# Side-chain replacements in a minibinder against a DUF4183 domain-containing protein

The target was a DUF4183 domain-containing protein from Bacillales.

Target sequence: MALKIMKLAVFATTNVTANPVVSTFFYENAAQVVGAGTITIPVESFWTDTGANASTLPALTTNNSFFNVFINGIQQMGNLLAYTPGDTGTGQLVVTVPEGSTVEAGVPIVLSVTNYTPAAATDILT

Starting binder sequence: MEFKDYKKAFEEVVKEMKKRGKFTERHAFMLDSAFLTAENTIENEGKKEEALARLESLLKKLKQ

Predicted complex (target, then binder):
Amino acid sequence: MALKIMKLAVFATTNVTANPVVSTFFYENAAQVVGAGTITIPVESFWTDTGANASTLPALTTNNSFFNVFINGIQQMGNLLAYTPGDTGTGQLVVTVPEGSTVEAGVPIVLSVTNYTPAAATDILT
Amino acid sequence: MEFKDYKKAFEEVVKEMKKRGKFTERHAFMLDSAFLTAENTIENEGKKEEALARLESLLKKLKQ
Repeated sequence: MALKIMKLAVFATTNVTANPVVSTFFYENAAQVVGAGTITIPVESFWTDTGANASTLPALTTNNSFFNVFINGIQQMGNLLAYTPGDTGTGQLVVTVPEGSTVEAGVPIVLSVTNYTPAAATDILT
Repeated sequence: MEFKDYKKAFEEVVKEMKKRGKFTERHAFMLDSAFLTAENTIENEGKKEEALARLESLLKKLKQ
């Protein structure tokens, strides 16, 4: 039986929320790429999730972000991807197509960027 | 909301967008791509929450 001291009767409860913000970009592959090769998609070639032409790829929040790329609905390994945030002239996605793989013309390439704004609230009970 | 609830919600948004003359072939491609992606994320990756979060985000953007 552990000794209990009244000074140690402080109880704390912490609630954490992640608060994700998802930005989705859509691209229709223009031409067949047979690996080994790359697909370079400048930001202005994407459509935003409202259907407008994209002009900015969002910055990735330090330690609180990730991005995924889907080709024909299939998630791509991160080592095949190079994401460069920025406006027209800078922002781009480069997808590596390894040898033995092919990406057909007309195939959808979806880029999903998730940035979090975590929040924590602590209640102290005495 | 579940995956099939999103299908119904998007059908309503598309109907409203068509009434206003704001639904294009680009939107059709986007929706087909989003649902194909969500289906594969759920079935092949087991990441239902991520897939539904992407659909929720897209739905909110199209309702604006």

All structures and binding outcomes were computed predictions, and none was measured.

## 1. Thr37, Glu45, Arg54 and Leu62

The first mutant changed binder Thr37 to Ala, Glu45 to Tyr, Arg54 to Tyr and Leu62 to Phe. On the target, Thr37 and Arg54 had rested against Phe70, Glu45 had grazed Gln75, and Leu62 had met Thr50.

In silico, it greatly underperformed the parent sequence, here the starting binder. Ala37 kept target Phe70 and Tyr45 settled against Gln75, but Tyr54 moved to Thr24 and Val110, and Phe62 only brushed Asp49. Target Phe26 also exchanged binder Ala34 for Leu58. This rearrangement may have been costly, although no single replacement could be blamed.

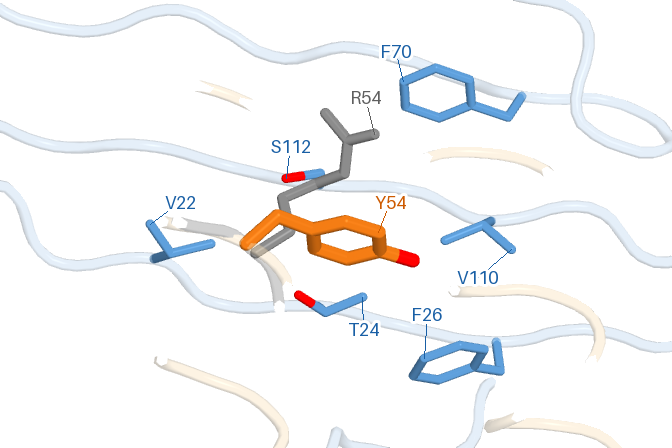
Arg54 to Tyr near target Thr24, Phe70 and Val110, with the old side chain gray, the new one orange and target residues blue. The close-ups each come from a single predicted structure, whose polar contacts are dashed; the text follows the consensus of the predictions, so the two can differ.

## 2. Phe29, Ala34, Leu58 and Leu62

This mutant combined Phe29 to Leu, Ala34 to Ile, Leu58 to Phe and Leu62 to Ile. Phe29 had lain against target Glu28, Trp47 and Pro108, while the others had touched Phe26, Asp49 and Thr50, respectively.

It underperformed by a wide margin in silico. Ile34 retained target Phe26, which Phe58 reached alongside Asp49. However, Leu29 lost Pro108, Ile62 merely skimmed Asp49, and binder His27 lost its hydrogen bond to the Thr50 backbone. Hydrophobic character alone apparently did not preserve the fit.

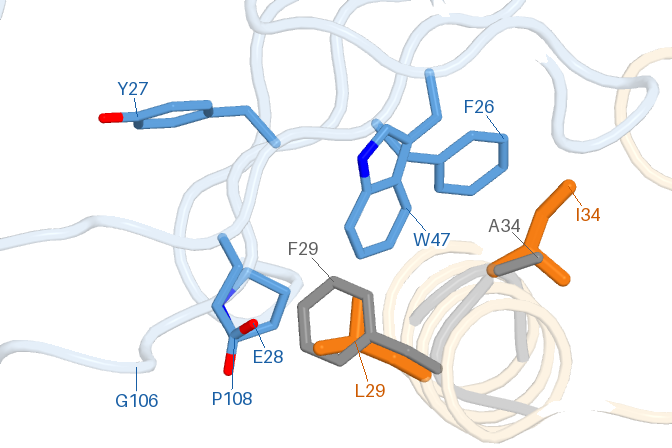
Phe29 to Leu and Ala34 to Ile, with target Phe26, Glu28, Trp47 and Pro108.

## 3. Arg54

The replacement Arg54 to Tyr was made alone, at a helix 3 position adjoining target Phe70.

The mutant heavily underperformed in silico, and no reliable binding arrangement emerged. A rigid ring may have been a poor substitute for arginine's flexible, charged chain.

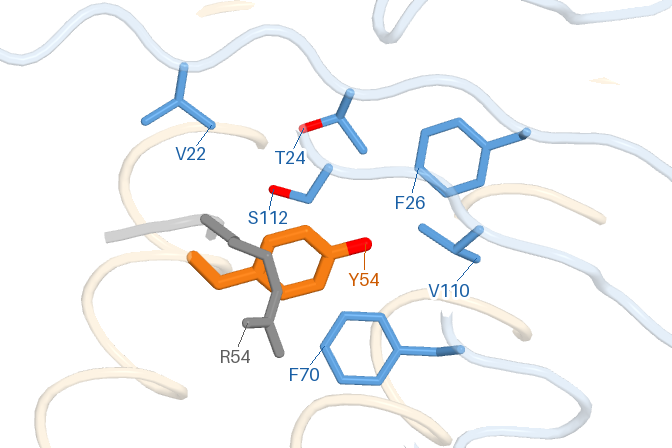
Arg54 to Tyr, with target Val22, Thr24 and Phe70.

## 4. His27, Leu36, Asn40 and Arg54

The replacements were His27 to Asp, Leu36 to Tyr, Asn40 to Ala and Arg54 to Leu. His27 had hydrogen-bonded to the target's Thr50 backbone. Leu36 had contacted Asn72 and Gly73, Asn40 had met Gly73, and Arg54 had touched Phe70.

Marked underperformance followed in silico, and the binder could not be placed with confidence. Losing arginine was one plausible cause, but the individual effects were inseparable.

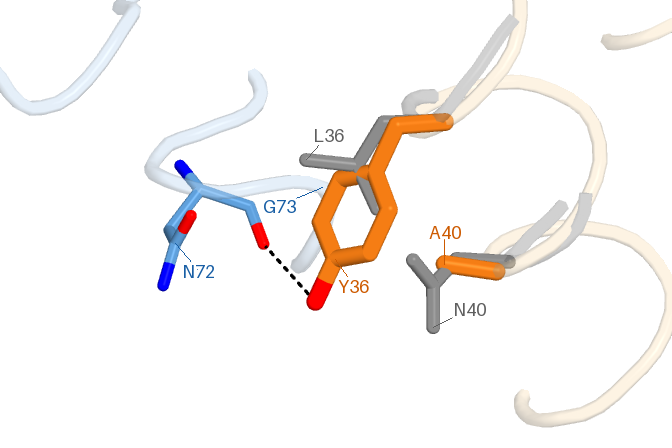
Leu36 to Tyr and Asn40 to Ala beside target Asn72 and Gly73.

## 5. Met30

This mutant carried Met30 to Arg in helix 2, where methionine had nestled against target Phe26, Asp49 and Gly51.

It underperformed severely in silico and yielded no dependable complex. Although target Asp49 offered an opposite charge, burying arginine beside the Phe26 ring was probably unfavorable.

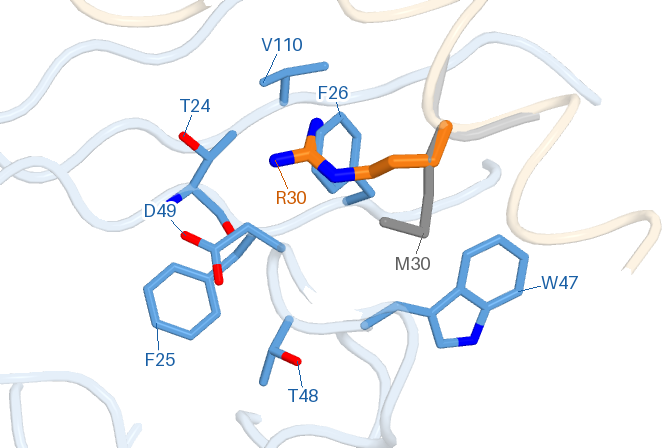
Met30 to Arg, laid onto the earlier design's pose, with target Phe26, Trp47 and Asp49.

## 6. Ala34, Leu36, Leu58 and Leu62

Here the binder received Ala34 to Tyr, Leu36 to Phe, Leu58 to His and Leu62 to Glu. The target partners had been Phe26 for Ala34, Asn72 and Gly73 for Leu36, Asp49 for Leu58, and Thr50 for Leu62.

In silico, the mutant underperformed by a long way, with its position on the target left uncertain. Crowding at position 34 or added negative charge near target Asp49 could have contributed.

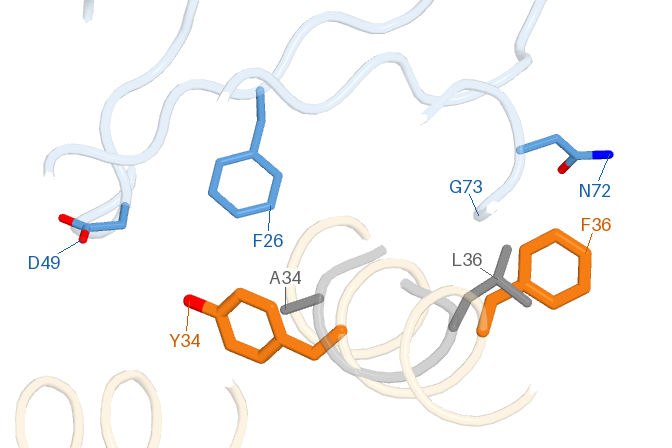
Leu36 to Phe and Ala34 to Tyr, with target Phe26, Asn72 and Gly73.

## 7. Glu45

The replacement Glu45 to Phe altered a helix 2 residue that had made only glancing contact with target Gln75.

The mutant roughly matched the parent sequence in silico and was not carried forward. Phe45 lay more fully against target Gln75, but covering this peripheral polar residue seemed to add little.

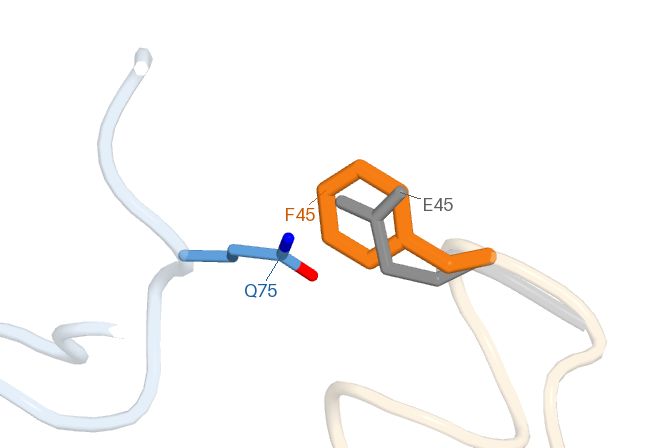
Glu45 to Phe beside target Gln75.

## 8. Arg26

This mutant changed Arg26 to Tyr in helix 2. The arginine had lain along target Trp47 and Gly51, hydrogen-bonding to Asn53 and the Gly51 backbone.

It substantially underperformed in silico, and no trustworthy docking was obtained. Tyrosine probably could not reproduce arginine's combination of a long packing surface and a tip rich in hydrogen-bond donors.

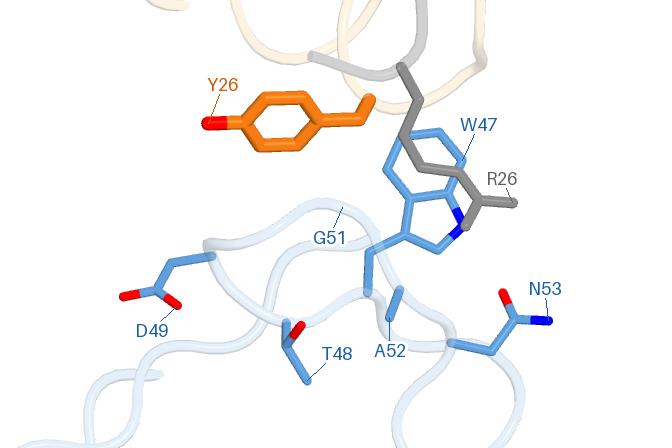
Arg26 to Tyr, with target Trp47, Gly51 and Asn53.

## 9. Arg54

The replacement Arg54 to Ile put a branched hydrophobic residue where arginine had met target Phe70.

The result in silico was pronounced underperformance. Ile54 still touched target Phe70, so the contacts did not explain the decline. Arginine's length or charge may have mattered.

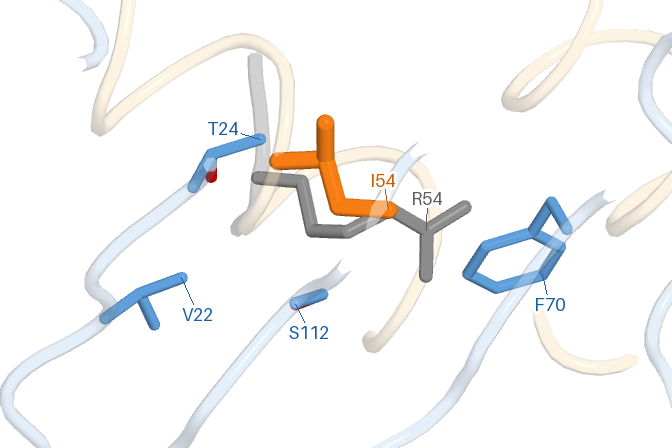
Arg54 to Ile, with target Val22, Thr24 and Phe70.

## 10. Phe29

The replacement Phe29 to Leu was tested alone, removing a helix 2 ring from among target Glu28, Trp47 and Pro108.

This mutant greatly underperformed in silico and had no well-defined placement. Leucine presumably lacked the reach and flat face needed to span the target's tryptophan and proline.

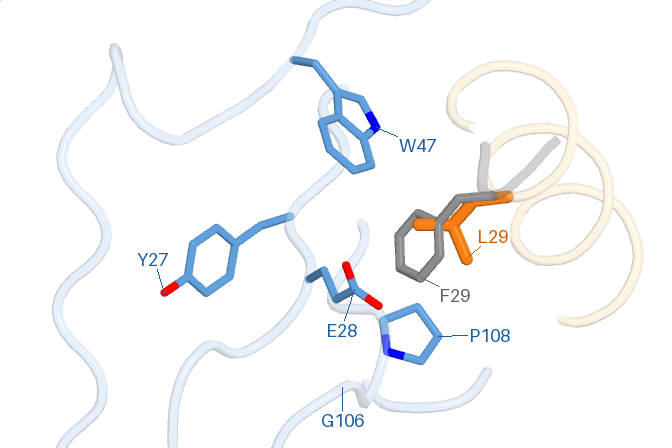
Phe29 to Leu, with target Glu28, Trp47 and Pro108.

## 11. Ser33

This mutant carried Ser33 to Ala in helix 2, where serine had sat against target Phe26 and Pro108.

It outperformed in silico and became the parent sequence. Ala33 kept the same partners. The likely benefit was removal of a hydroxyl from nonpolar surroundings, perhaps aided by alanine's preference for helices.

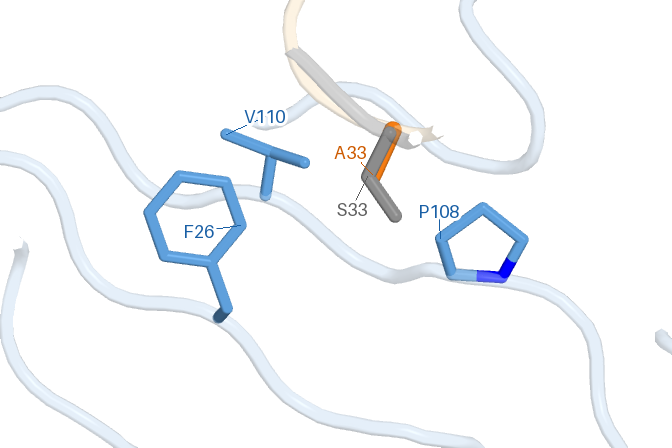
Ser33 to Ala, with target Phe26, Pro108 and Val110.

## 12. His27, Phe29, Ala33 and Arg54

The new parent sequence received His27 to Trp, Phe29 to Trp, Ala33 to Thr and Arg54 to Ala. On the target, His27 had bonded to the Thr50 backbone, and Phe29 had touched Tyr27, Glu28, Trp47 and Pro108. Ala33 had met Phe26 and Pro108, and Arg54 had met Phe70.

The mutant underperformed badly in silico. Trp27 leaned on target Thr50 and Gly51 without the hydrogen bond, Trp29 exchanged Tyr27 for Phe26, Thr33 kept its partners, and Ala54 lacked any lasting contact. Binder Asn40 gained a hydrogen bond to the target's Gly73 backbone, and binder Glu45 closed on Gln75. These gains apparently failed to offset the other changes.

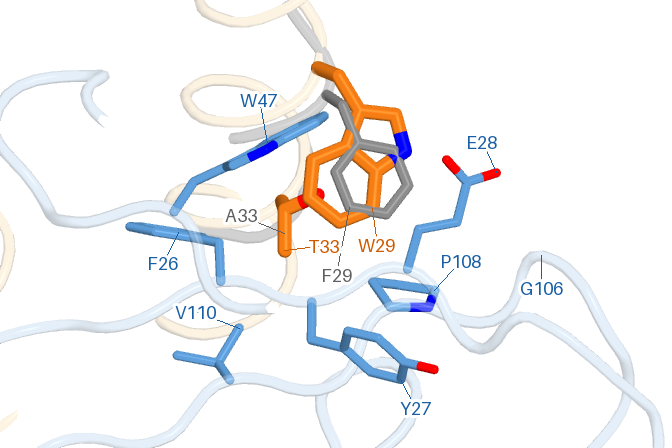
Phe29 to Trp and Ala33 to Thr, with target Phe26, Trp47 and Pro108.

## 13. Leu62

The replacement Leu62 to Tyr lay near the end of helix 3, where leucine had rested on target Thr50.

The mutant underperformed in silico, plainly though not drastically. Tyr62 left target Thr50 and scarcely reached Asp49, while binder Leu58 picked up Phe26. Leucine's particular shape probably suited Thr50, since Phe and Ile had also lost that contact.

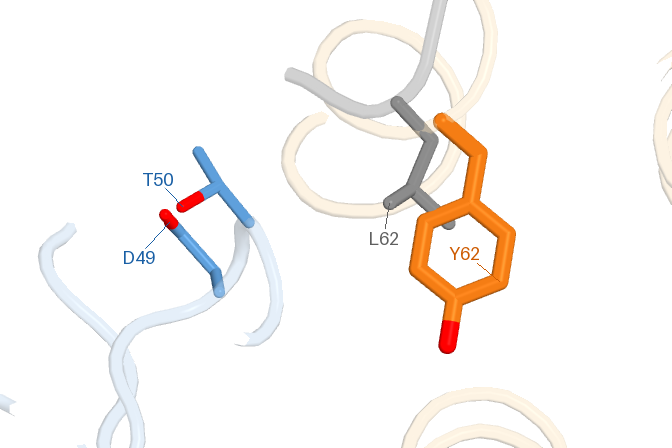
Leu62 to Tyr beside target Asp49 and Thr50.

## 14. Arg26, Phe29, Ser57 and Lys61

This mutant combined Arg26 to Thr, Phe29 to Ser, Ser57 to Leu and Lys61 to Asp. Arg26 had engaged target Trp47, Gly51 and Asn53, and Phe29 had covered Tyr27, Glu28, Trp47 and Pro108. Ser57 had touched Val22 and bonded to its backbone. Lys61 had lain against Asp49 and Thr50, forming a salt bridge with the aspartate.

In silico, it underperformed sharply, and no credible bound structure resulted. Shortened side chains around target Trp47, lost hydrogen bonds and repulsion from Asp49 were all possible causes.

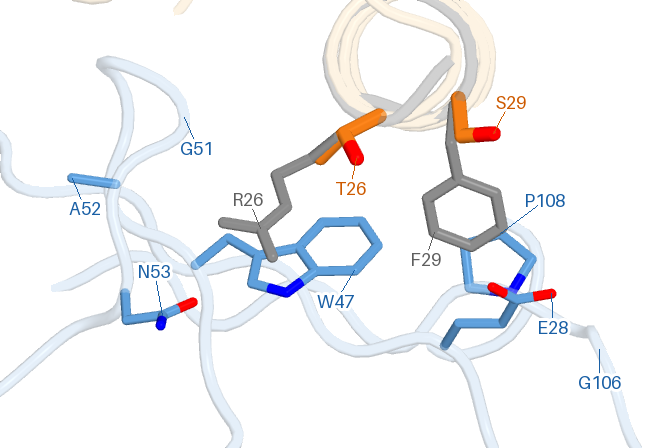
Arg26 to Thr and Phe29 to Ser, laid onto the earlier design's pose, with target Trp47, Asn53 and Pro108.

## 15. Leu36

The replacement Leu36 to Ile altered a helix 2 residue lying against target loop residues Asn72 and Gly73.

The mutant performed about level with the parent sequence in silico and was not adopted. Ile36 only grazed the same partners, suggesting that close packing there was not essential.

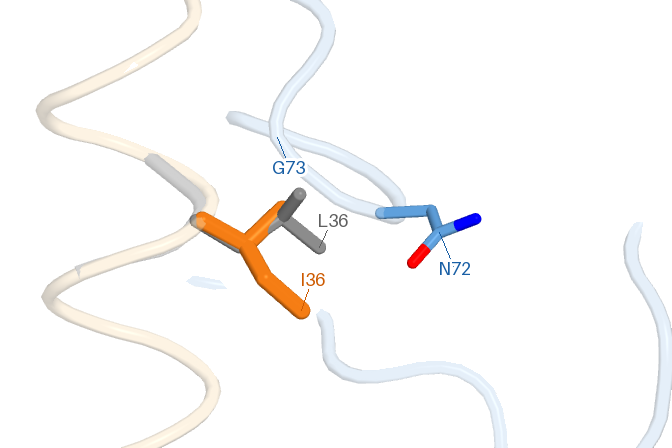
Leu36 to Ile beside target Asn72 and Gly73.

## 16. Met30

This mutant changed Met30 to Leu. In the parent sequence, methionine had contacted target Phe26, Trp47, Asp49 and Gly51.

It underperformed by a large margin in silico. Leu30 retained only target Phe26. Leucine's forked end may have fitted this recess poorly, leaving Trp47 and the nearby loop less well covered.

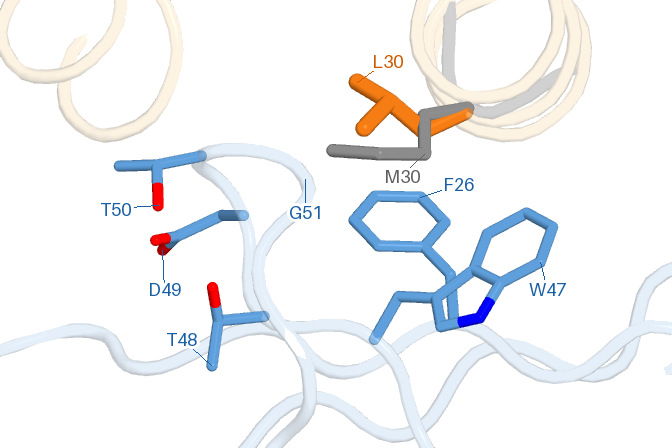
Met30 to Leu, with target Phe26, Trp47, Asp49 and Gly51.

## 17. Ala34

The replacement Ala34 to Arg enlarged a helix 2 residue that had sat against target Phe26.

Steep underperformance resulted in silico. Arg34 hydrogen-bonded to target Thr24 but lost Phe26. A small nonpolar side chain probably let the helix lie close to that ring, an advantage the new bond did not replace.

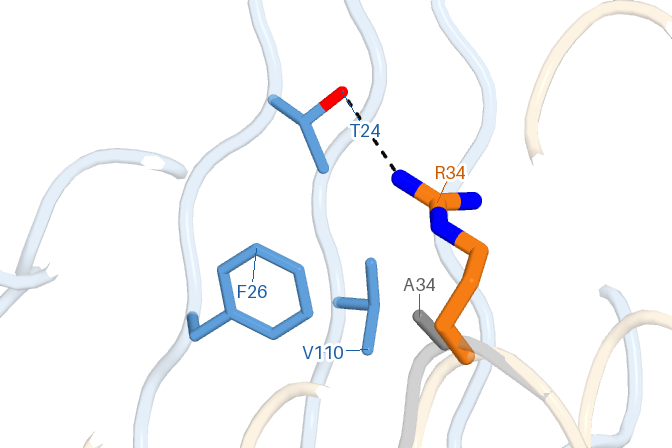
Ala34 to Arg, with target Thr24, Phe26 and Val110.

## 18. Arg26, Phe29, Thr41 and Lys47

The binder replacements were Arg26 to Lys, Phe29 to Leu, Thr41 to Val and Lys47 to Val. Arg26 had held target Trp47, Gly51 and Asn53, and Phe29 had adjoined Tyr27, Glu28, Trp47 and Pro108. Thr41 had only brushed Phe70, and Lys47, in a binder loop, had skimmed Gln75.

This mutant strongly underperformed in silico, with no convincing placement. Phe29 to Leu had already been damaging alone, so the result could not show whether lysine would serve at position 26.

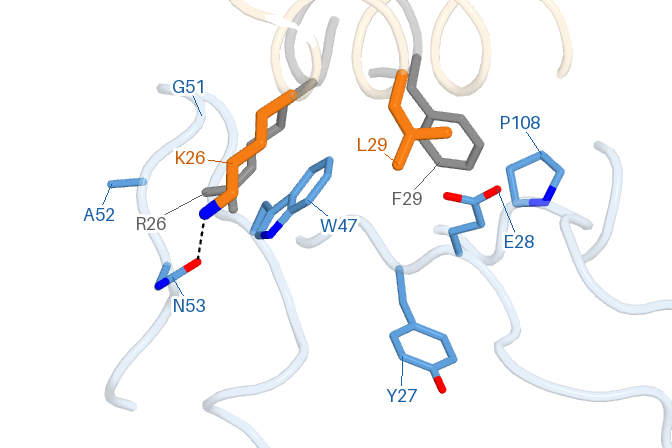
Phe29 to Leu and Arg26 to Lys, with target Trp47, Gly51, Asn53 and Pro108.

## 19. Met1, Met30, Ala53 and Leu58

This mutant carried Met1 to Gln, Met30 to Ile, Ala53 to Leu and Leu58 to Ile. Met1 had lacked a consistent target partner. Met30 had touched target Phe26, Trp47, Asp49 and Gly51, Ala53 had grazed Val22, and Leu58 had met Asp49.

It outperformed in silico and became the parent sequence. Gln1 remained unengaged, and Ile58 kept target Asp49. Ile30 held Phe26 and, unlike leucine, Trp47, while Leu53 reached across Pro20 and Val22. Binder Glu50 gained contact with target Phe66 and a hydrogen bond to Asn68, and binder Lys61 bonded to the Val22 backbone. Broader engagement of helix 3 was a plausible explanation, but no replacement was isolated.

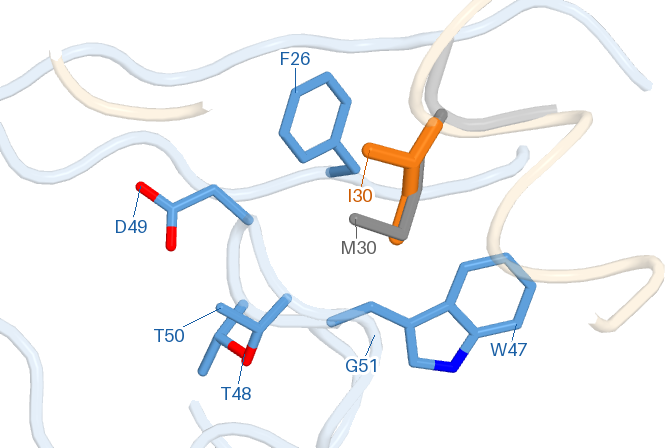
Met30 to Ile, with target Phe26, Trp47, Asp49 and Gly51.

## Final design and target preferences

The best design was mutant 19, which carried Ser33 to Ala together with Met1 to Gln, Met30 to Ile, Ala53 to Leu and Leu58 to Ile. It far outperformed the starting binder in silico, and its interface was predicted with confidence.

Final binder sequence: QEFKDYKKAFEEVVKEMKKRGKFTERHAFILDAAFLTAENTIENEGKKEEALLRLESILKKLKQ

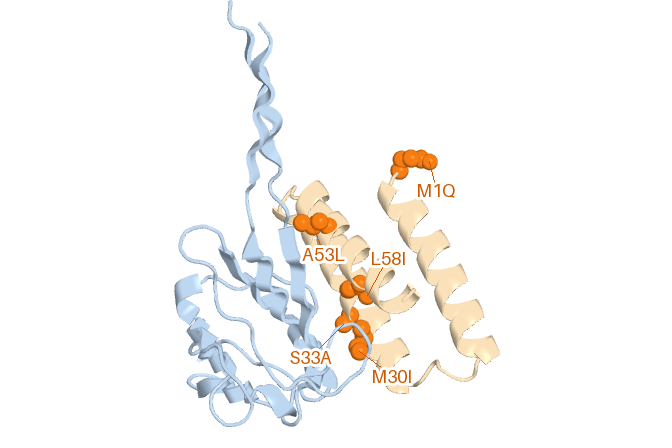
The whole final complex, with the target pale blue, the binder pale orange and side chains that differ from the start as orange spheres.

The predictions favored closely fitted nonpolar side chains from helix 2 over target Phe26, Trp47 and Pro108: phenylalanine at binder position 29, methionine or (in the final combination) isoleucine at 30, and alanine at 33 and 34. Beside them, binder Arg26 and His27 supplied hydrogen bonds to the target loop containing Thr50, Gly51 and Asn53.

On helix 3, the predictions favored keeping Arg54 against target Phe70 and Leu62 against Thr50. The best model also placed binder Leu53 on target Pro20 and Val22, bonded Ser57 to the Val22 backbone and paired Lys61 with Asp49, although none of these was tested alone.

The predictions disfavored tyrosine at binder positions 26, 54 and 62, leucine at 29 or 30, arginine at 30 or 34, and isoleucine at 54. Single replacements at 36 and 45 made little difference. Overall, they favored an exact fit on the target's aromatic patch, with the surrounding polar contacts preserved, over simply adding bulk or hydrophobicity.